# Tuning a minibinder against a MarR family regulator

The target is a MarR family transcriptional regulator from Actinomycetes.

Target sequence: MGPLSIPGSTRHRALVEKVMSELRALSTVQDRLDQYAAQRFGLNRTDLRALDLVGQAEVLSPTALAEALGMSTGATSTVLDRLEAAGYVRREPDPAHRRRTVVRMAPRAHEMSEAVFGPVLRGTLDQAAAQPDATLTAVADFLAGHRELLNRCLTAAREDDGS

Starting binder: SAEVRERLIDALVAAVARRRPGMSPEEVERLRERLRSMSREELKRYARDFLERMKFMGGQSTNSNLQIAADALEISYLLRAL

Predicted starting complex, target first:
């Protein structure tokens, strides 16, 4: 990356640099928190991804899980076997379709998720609720604009790769 | 208002679809039509029931838990505004 030049006053440039620094720092801490959670569950990356999808779902079949993971049904069954043996999930008959199986997060996995992420969510909500409306508006607008920028960059990158 | 009602329906469809991976586009559209056909009180009851069920969900990453919270907050806000 070559030298970056930011137009404007010294104060303006300092604020832009601060925003850039905080975006990077936030991403780093979020990664560390997620890594801590993986360590607490004692799961490899694939098994944690599977548990994450199960914990977010109201209705999840092993087939839908396999599709979401991008894995074969056989490989997914092996992941579910490990998660069930660890006591993190249960495979149950679908009440609406008794021949179908659904996967549910076991109470212990719920408790562990709450222990790690409950304080993060409550703290985030409290922090946001304490801000003036003008601050919340500016932050939300910047984050939405940045999200849109990243989507445009991804679209452009994909057009360069493909036909 | 009609605008708030449509925003609540959109939020519910998105949140329900996130919790039911493998819903076909046709199933998603049937859900949307079902919600649109409800009375105001039926829609409010549906939203309240869904919020209660969300209390038992928990992701295993920062992003997953933020998504759960964001969906619940949006639906709760729109429900109160309706």
């Amino acid at each position: 990356m070559g030298p970056l030049s930011i137009p404007g006053s010294t104060r303006h440039r300092a604020l832009v640099e601060k925003v850039m620094s905080e975006l990077r720092a936030l991403s780093t801490v979020q990664d560390r928190l997620d890594q801590y959670a993986a360590q607490r569950f004692g799961l490899n990356r694939t098994d944690l991804r599977a548990l994450d999808l199960v914990g977010q779902a109201e209705v999840l079949s092993p087939t839908a899980l396999a599709e979401a993971l991008g894995m074969s049904t056989g490989a997914t069954s092996t992941v579910l076997d490990r998660l069930e043996a660890a006591g993190y999930v249960r495979r149950e008959p679908d009440p609406a379709h008794r021949r179908r199986t659904v996967v549910r997060m076991a109470p212990r996995a719920h408790e562990m998720s709450e222990a790690v992420f409950g304080p993060v969510l409550r703290g985030t909500l409290d922090q946001a609720a304490a801000q003036p409306d003008a601050t919340l508006t500016a932050v939300a607008d910047f984050l939405a604009g940045h999200r849109e920028l990243l989507n445009r960059c991804l679209t452009a990158a994909r057009e360069d790769d493909g036909s | 208002s009609a605008e708030v009602r449509e925003r609540l329906i959109d939020a519910l469809v998105a949140a329900v679809a996130r919790r039911r991976p493998g819903m076909s586009p046709e199933e998603v559209e049937r859900l949307r039509e079902r919600l649109r056909s409800m009375s105001r009180e039926e829609l409010k009851r549906y939203a309240r029931d869904f919020l209660e069920r969300m209390k038992f969900m928990g992701g295993q990453s920062t992003n997953s838990n933020l998504q759960i919270a964001a969906d619940a907050l949006e639906i709760s806000y729109l429900l109160r505004a309706l």

Every structure and outcome below is a computed prediction about the interface, and none has been measured.

## R19K/P21A/Q60R

The binder's Arg19, at the end of helix 1, and loop residue Pro21 lie along the target's Ala57–Leu60 loop. Binder Gln60 nestles among target Phe41, Leu48, Leu51 and Asp52. Would R19K/P21A/Q60R bind any differently from the starting design?

Result: Yes, far more weakly in prediction, with no reliable placement on the target. Arginine may suit the largely hydrophobic pocket poorly, but the mutations cannot be judged separately. The starting design remains the running best.

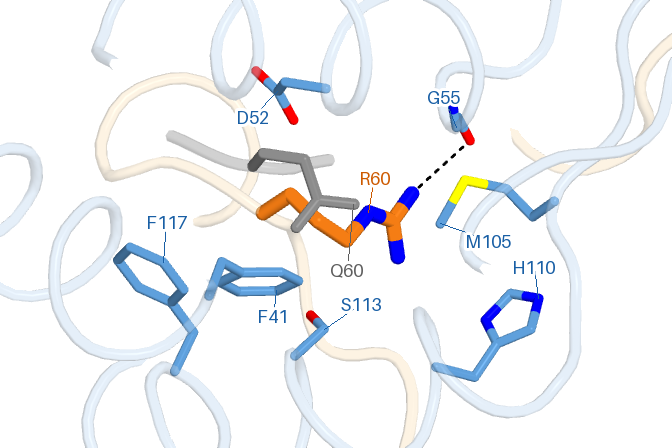
Q60R near target Phe41, Asp52 and Met105, with the old side chain gray, the new one orange and target residues blue. Throughout, dashed lines are the polar contacts of just the one model drawn; the text goes by what most predictions agree on, which may be fewer bonds.

## G58R

Binder Gly58, in the loop between helices 3 and 4, forms a backbone hydrogen bond with target Gly55. What happens to binding if we introduce G58R?

Result: Predicted binding increases, and this variant becomes the running best. Arg58 keeps that bond, rests against target Met105, His110 and Ser113, and forms a salt bridge with Glu114. Its long side chain probably helps by covering unused surface and reaching a complementary charge.

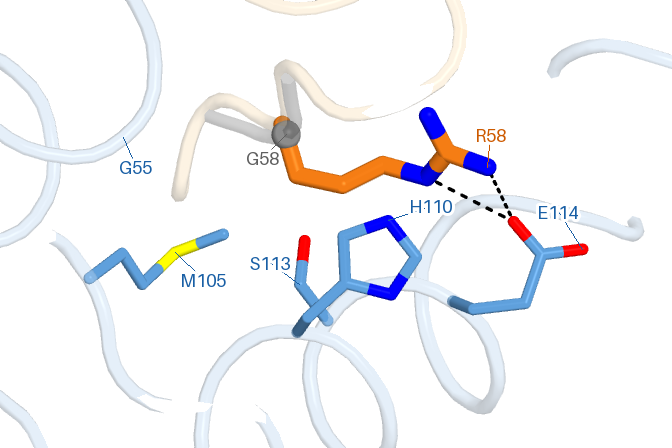
G58R with target Gly55, Met105, His110, Ser113 and Glu114.

## R19A

Binder Arg19 lies against the target loop around Ala57 and Glu58, pairing with its backbone. Does R19A cost us anything in binding?

Result: Yes, the predicted loss is large, and the model finds no dependable binding arrangement. Arginine may help steady this particular design, though no new contacts are available to test that idea. The mutation is dropped.

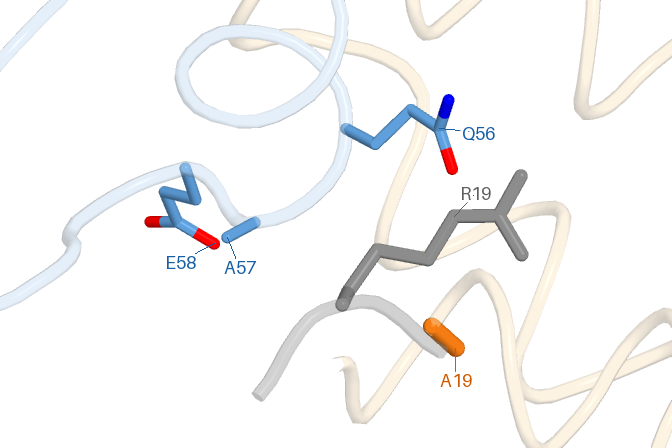
R19A beside target Gln56, Ala57 and Glu58.

## Q60F

Binder Gln60 sits among target Phe41, Leu48, Leu51 and Asp52, hydrogen-bonding to Ser113 and, through a backbone bond, to Asp52. Does Q60F affect how the binder binds?

Result: It seems to: modelled binding improves, and Q60F joins G58R in the running best. Phe60 gives up Leu48 and the Ser113 hydrogen bond, but keeps the Asp52 bond and adds packing against Met105, Ala109 and Ser113. An aromatic ring likely fills this greasy pocket better than a polar amide.

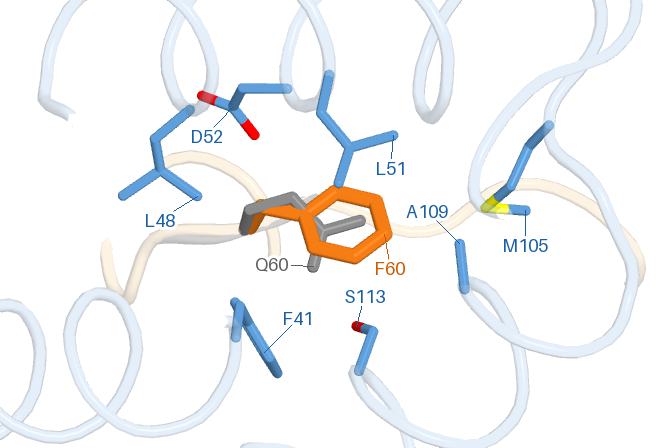
Q60F among target Phe41, Leu48, Leu51, Asp52, Met105, Ala109 and Ser113.

## R19A/T62Y/N65T

Binder Arg19 touches target Ala57 and pairs with the Glu58 backbone. In binder helix 4, Thr62 hydrogen-bonds to target Asp34, while Asn65 meets Phe117 and Leu121. Would swapping the running best for R19A/T62Y/N65T improve our hit?

Result: Yes, a predicted improvement, and all three mutations are carried forward. Tyr62 retains a backbone bond to Asp34 and spreads across target Gln30, Leu33 and Val120. Thr65 keeps Phe117 but loses Leu121, and Ala19 pairs with the backbones of Glu58 and Val59.

The added aromatic packing is a plausible contributor, but no variant isolates it. R19A, so damaging earlier, is tolerated in this company, which suggests its effect depends on the rest of the interface.

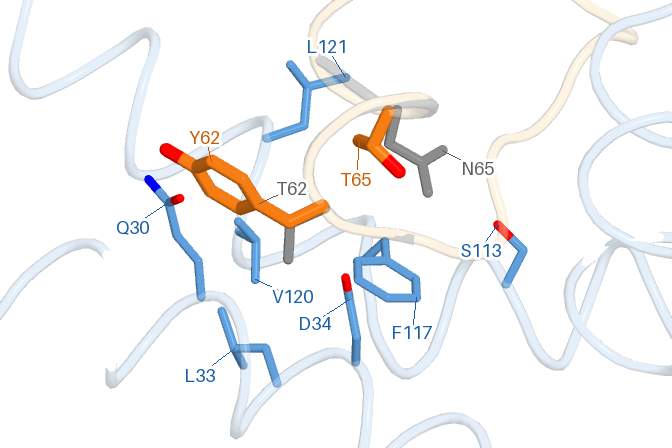
T62Y and N65T with target Gln30, Leu33, Asp34, Phe117, Val120 and Leu121.

## S61E

Consider S61E, which replaces a binder loop serine that hydrogen-bonds to target Asp52. Does it raise, lower or preserve binding?

Result: It preserves predicted binding, so the running best stands. Glu61 gains a salt bridge with target Arg49 and touches Leu48, but also approaches the negative charges of Asp34 and Asp52. Attraction and repulsion may roughly cancel.

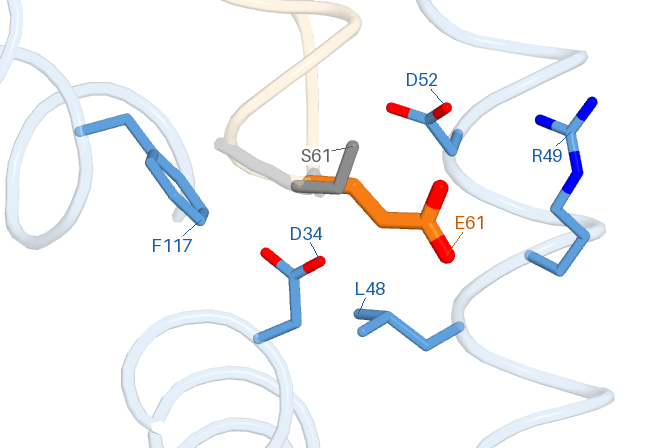
S61E near target Asp34, Leu48, Arg49 and Asp52.

## M57L

Binder loop residue Met57 leans on target Gln56 and Glu58. Would M57L bind any differently from the running best?

Result: No, essentially no differently in the model, and Met57 stays. Leucine keeps those contacts and adds target Ala57, while binder Ala19 loses its bond to Val59. Either hydrophobic side chain seems adequate here.

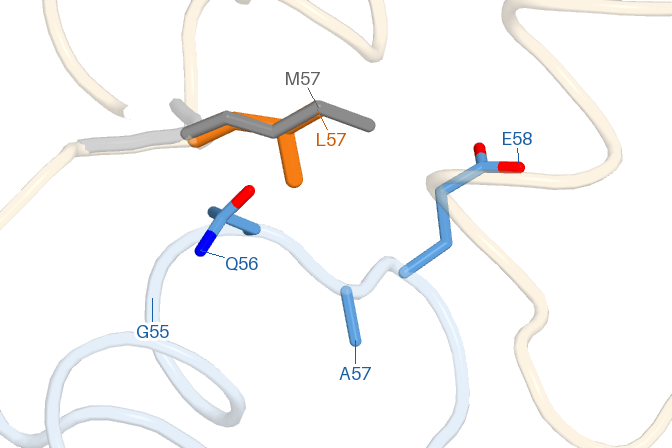
M57L beside target Gly55, Gln56, Ala57 and Glu58.

## A19K

Binder Ala19 makes backbone hydrogen bonds with target Glu58 and Val59. If we introduce A19K, what happens to binding?

Result: Computed binding decreases, so Ala19 stays. Lys19 loses the Val59 bond and forms no salt bridge with Glu58, despite their opposite charges. In this background, a long side chain may disturb the fit against the loop.

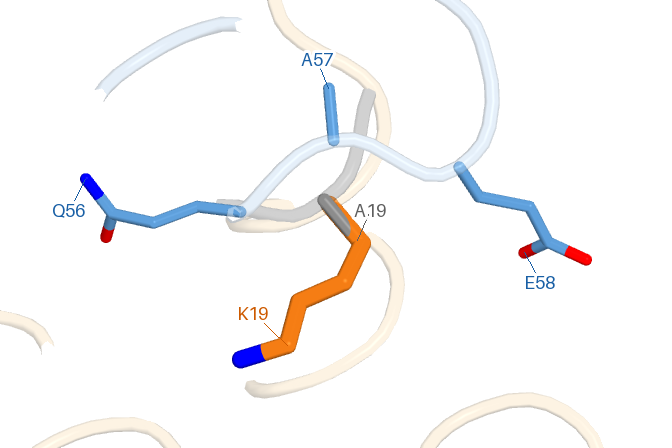
A19K next to target Gln56, Ala57 and Glu58.

## R18Q

Arg18, in binder helix 1, only grazes target Gln56. Does R18Q cost any binding?

Result: No cost; predicted binding holds, and the running best is unchanged. Gln18 is just as peripheral, so the charge here probably contributes little.

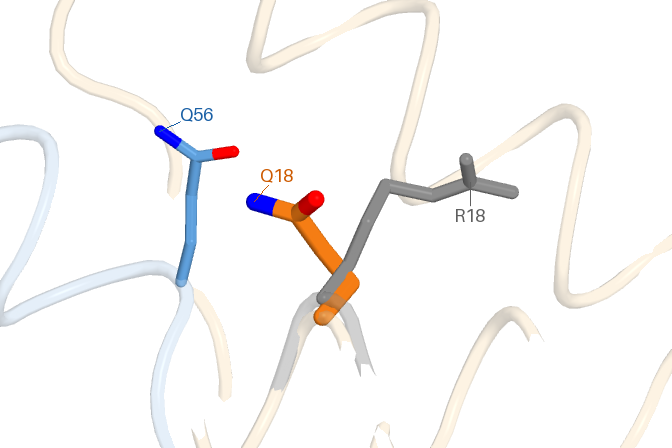
R18Q near target Gln56.

## G59Y

Binder loop residue Gly59 makes a backbone hydrogen bond to target Ser113. Does G59Y affect binding?

Result: It seems to: predicted binding weakens, and Gly59 is retained. Tyr59 keeps the bond and gains packing on target Phe117 and Leu121. Elsewhere, however, binder Arg20 and Met57 lose packing on Glu58, and Ala19 loses its Val59 bond. Glycine may permit a loop shape that bulkier residues distort.

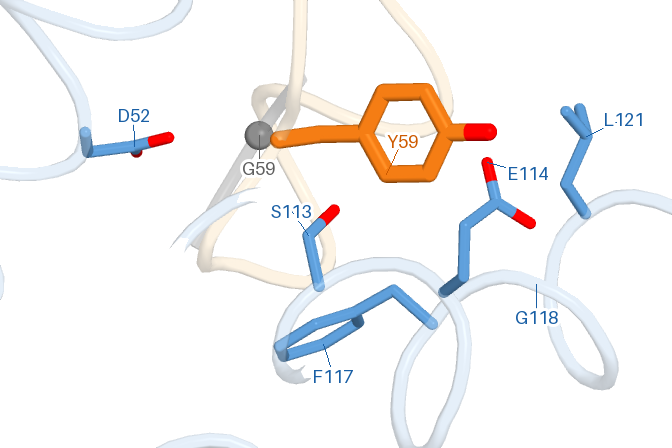
G59Y with target Asp52, Ser113, Glu114, Phe117 and Leu121.

## V16A

Val16, in binder helix 1, has no consistent contact with the target. Would swapping the running best for the V16A variant improve our hit?

Result: No, it is predicted to be a lateral change and is not kept. Ala16 makes no lasting contact either, which probably explains the indifference.

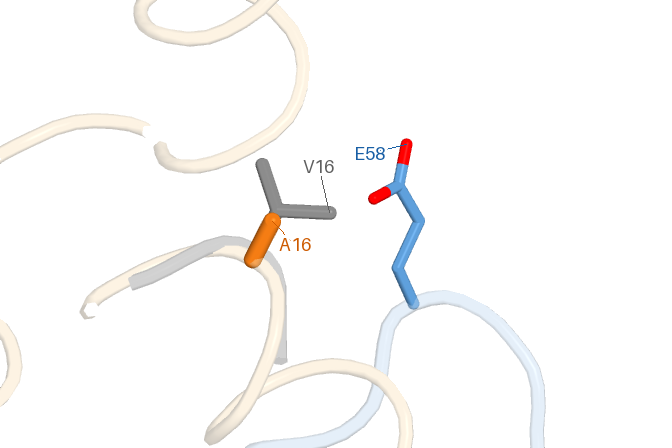
V16A with target Glu58.

## F56S

Consider F56S in binder helix 3, where Phe56 only brushes target Met105 and His110. Does it raise, lower or preserve binding?

Result: It preserves modelled binding, and the running best stands. Ser56 is similarly marginal, suggesting that this ring adds little at the interface.

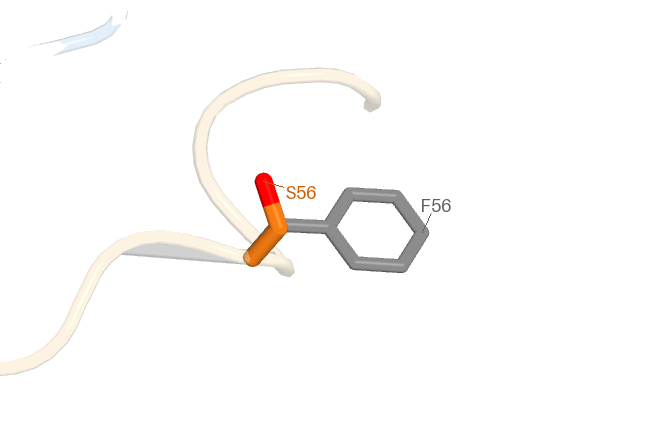
F56S, with no target residue close enough to be drawn.

## G59L/F60K/L73G

Binder Gly59 bonds to target Ser113, Phe60 fills the pocket around Phe41, Leu51 and Met105, and Leu73 in helix 4 skims Leu125. Would G59L/F60K/L73G bind any differently from the running best?

Result: Yes, far more weakly by prediction, with no trustworthy docked structure, so the variant is discarded. Crowding the loop, putting a charge in the pocket and loosening a helix with glycine could each contribute.

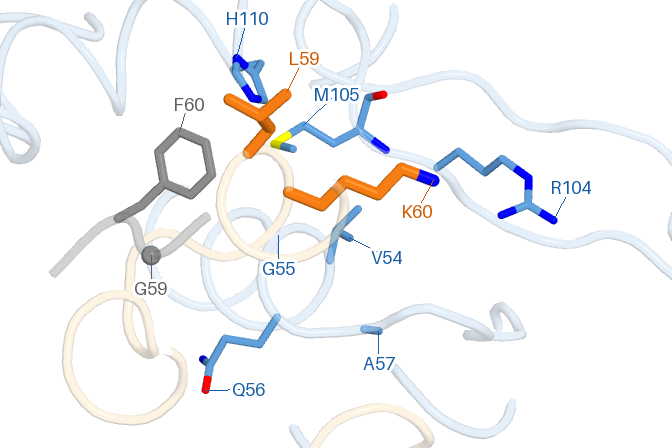
F60K and G59L laid onto the earlier design's pose, near target Val54, Gly55, Gln56, Met105 and His110.

## A19G/M57R/S61E

Binder Ala19 pairs with the backbones of target Glu58 and Val59, Met57 contacts Gln56 and Glu58, and Ser61 bonds to Asp52. What happens to binding with A19G/M57R/S61E?

Result: Predicted binding stays put, as does the running best. Gly19 preserves the backbone pairing, while Arg57 bonds to the Gln56 backbone and forms a salt bridge with Glu58. Glu61 again reaches Arg49 while sitting near Asp34 and Asp52. Together, the new salt bridges bring no evident gain.

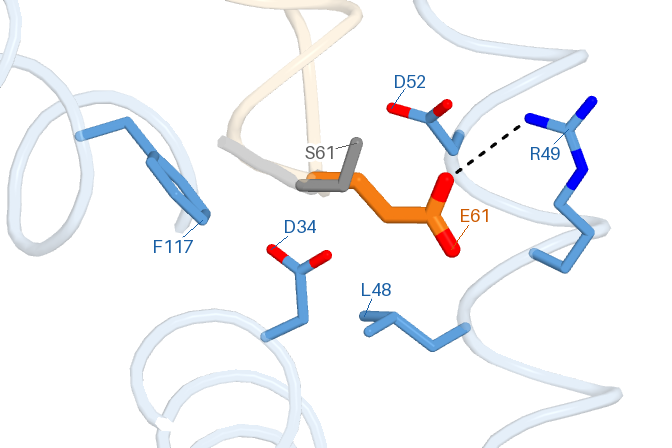
S61E among target Asp34, Leu48, Arg49 and Asp52.

## A19E

Binder Ala19 meets target Glu58 and Val59 through backbone hydrogen bonds. Does A19E cost us anything?

Result: Yes, binding is predicted to weaken, and the mutation is rejected. Glu19 presses against target Ala57 and the like-charged Glu58, and the backbone pairing disappears. Binder Arg20 also loses its salt bridge with Glu58. Repulsion probably adds to the difficulty of fitting a long side chain here.

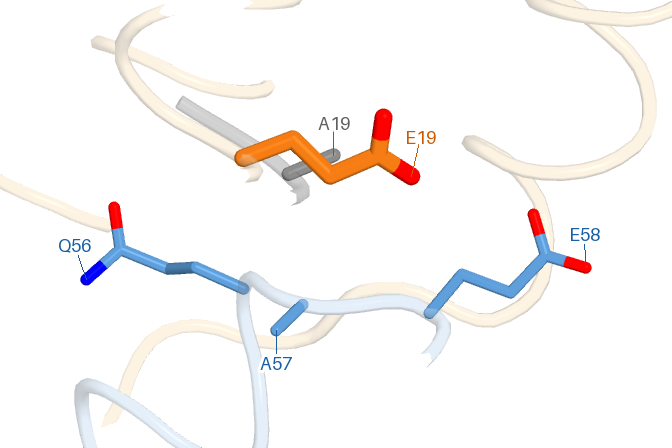
A19E beside target Gln56, Ala57 and Glu58.

## What this target wants from a binder

The best design carries R19A/G58R/Q60F/T62Y/N65T and is predicted to bind far better than the starting design.

Final binder: SAEVRERLIDALVAAVARARPGMSPEEVERLRERLRSMSREELKRYARDFLERMKFMRGFSYNSTLQIAADALEISYLLRAL

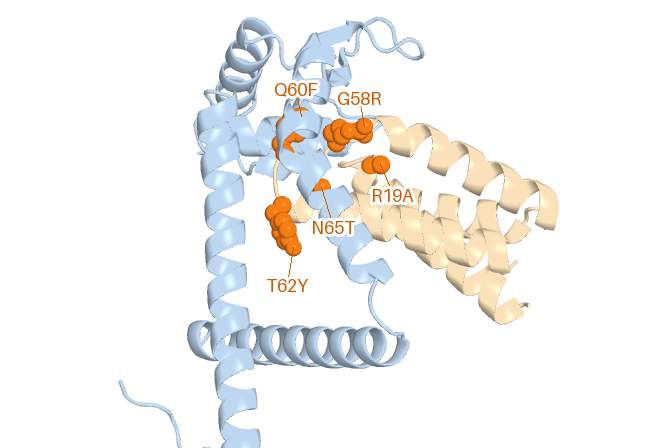
The final complex, with the target pale blue, the binder pale orange and side chains that differ from the start as orange spheres.

The predictions favor an interface centered on binder positions 58–62. The clearest preferences are arginine at 58, reaching target Glu114, and phenylalanine at 60, filling the pocket of Phe41, Leu51, Met105 and Ala109. Glycine is favored between them. Tyr62 over target Leu33 and Val120 and Thr65 against Phe117 are supported only as part of a combination.

Along the target's Glu58–Leu60 loop, the final design favors a small residue at binder position 19 that keeps the backbone pairing, with Arg20 and Arg53 supplying salt bridges to Glu58. That preference depends on context, since alanine was harmful in an earlier design.

The predictions argue against lysine or glutamate at 19 and bulk at 59. Positive charge at 60 is also suspect, though it appeared only alongside other mutations. The substitutions tried at binder positions 16, 18, 56, 57 and 61 leave predicted binding about the same.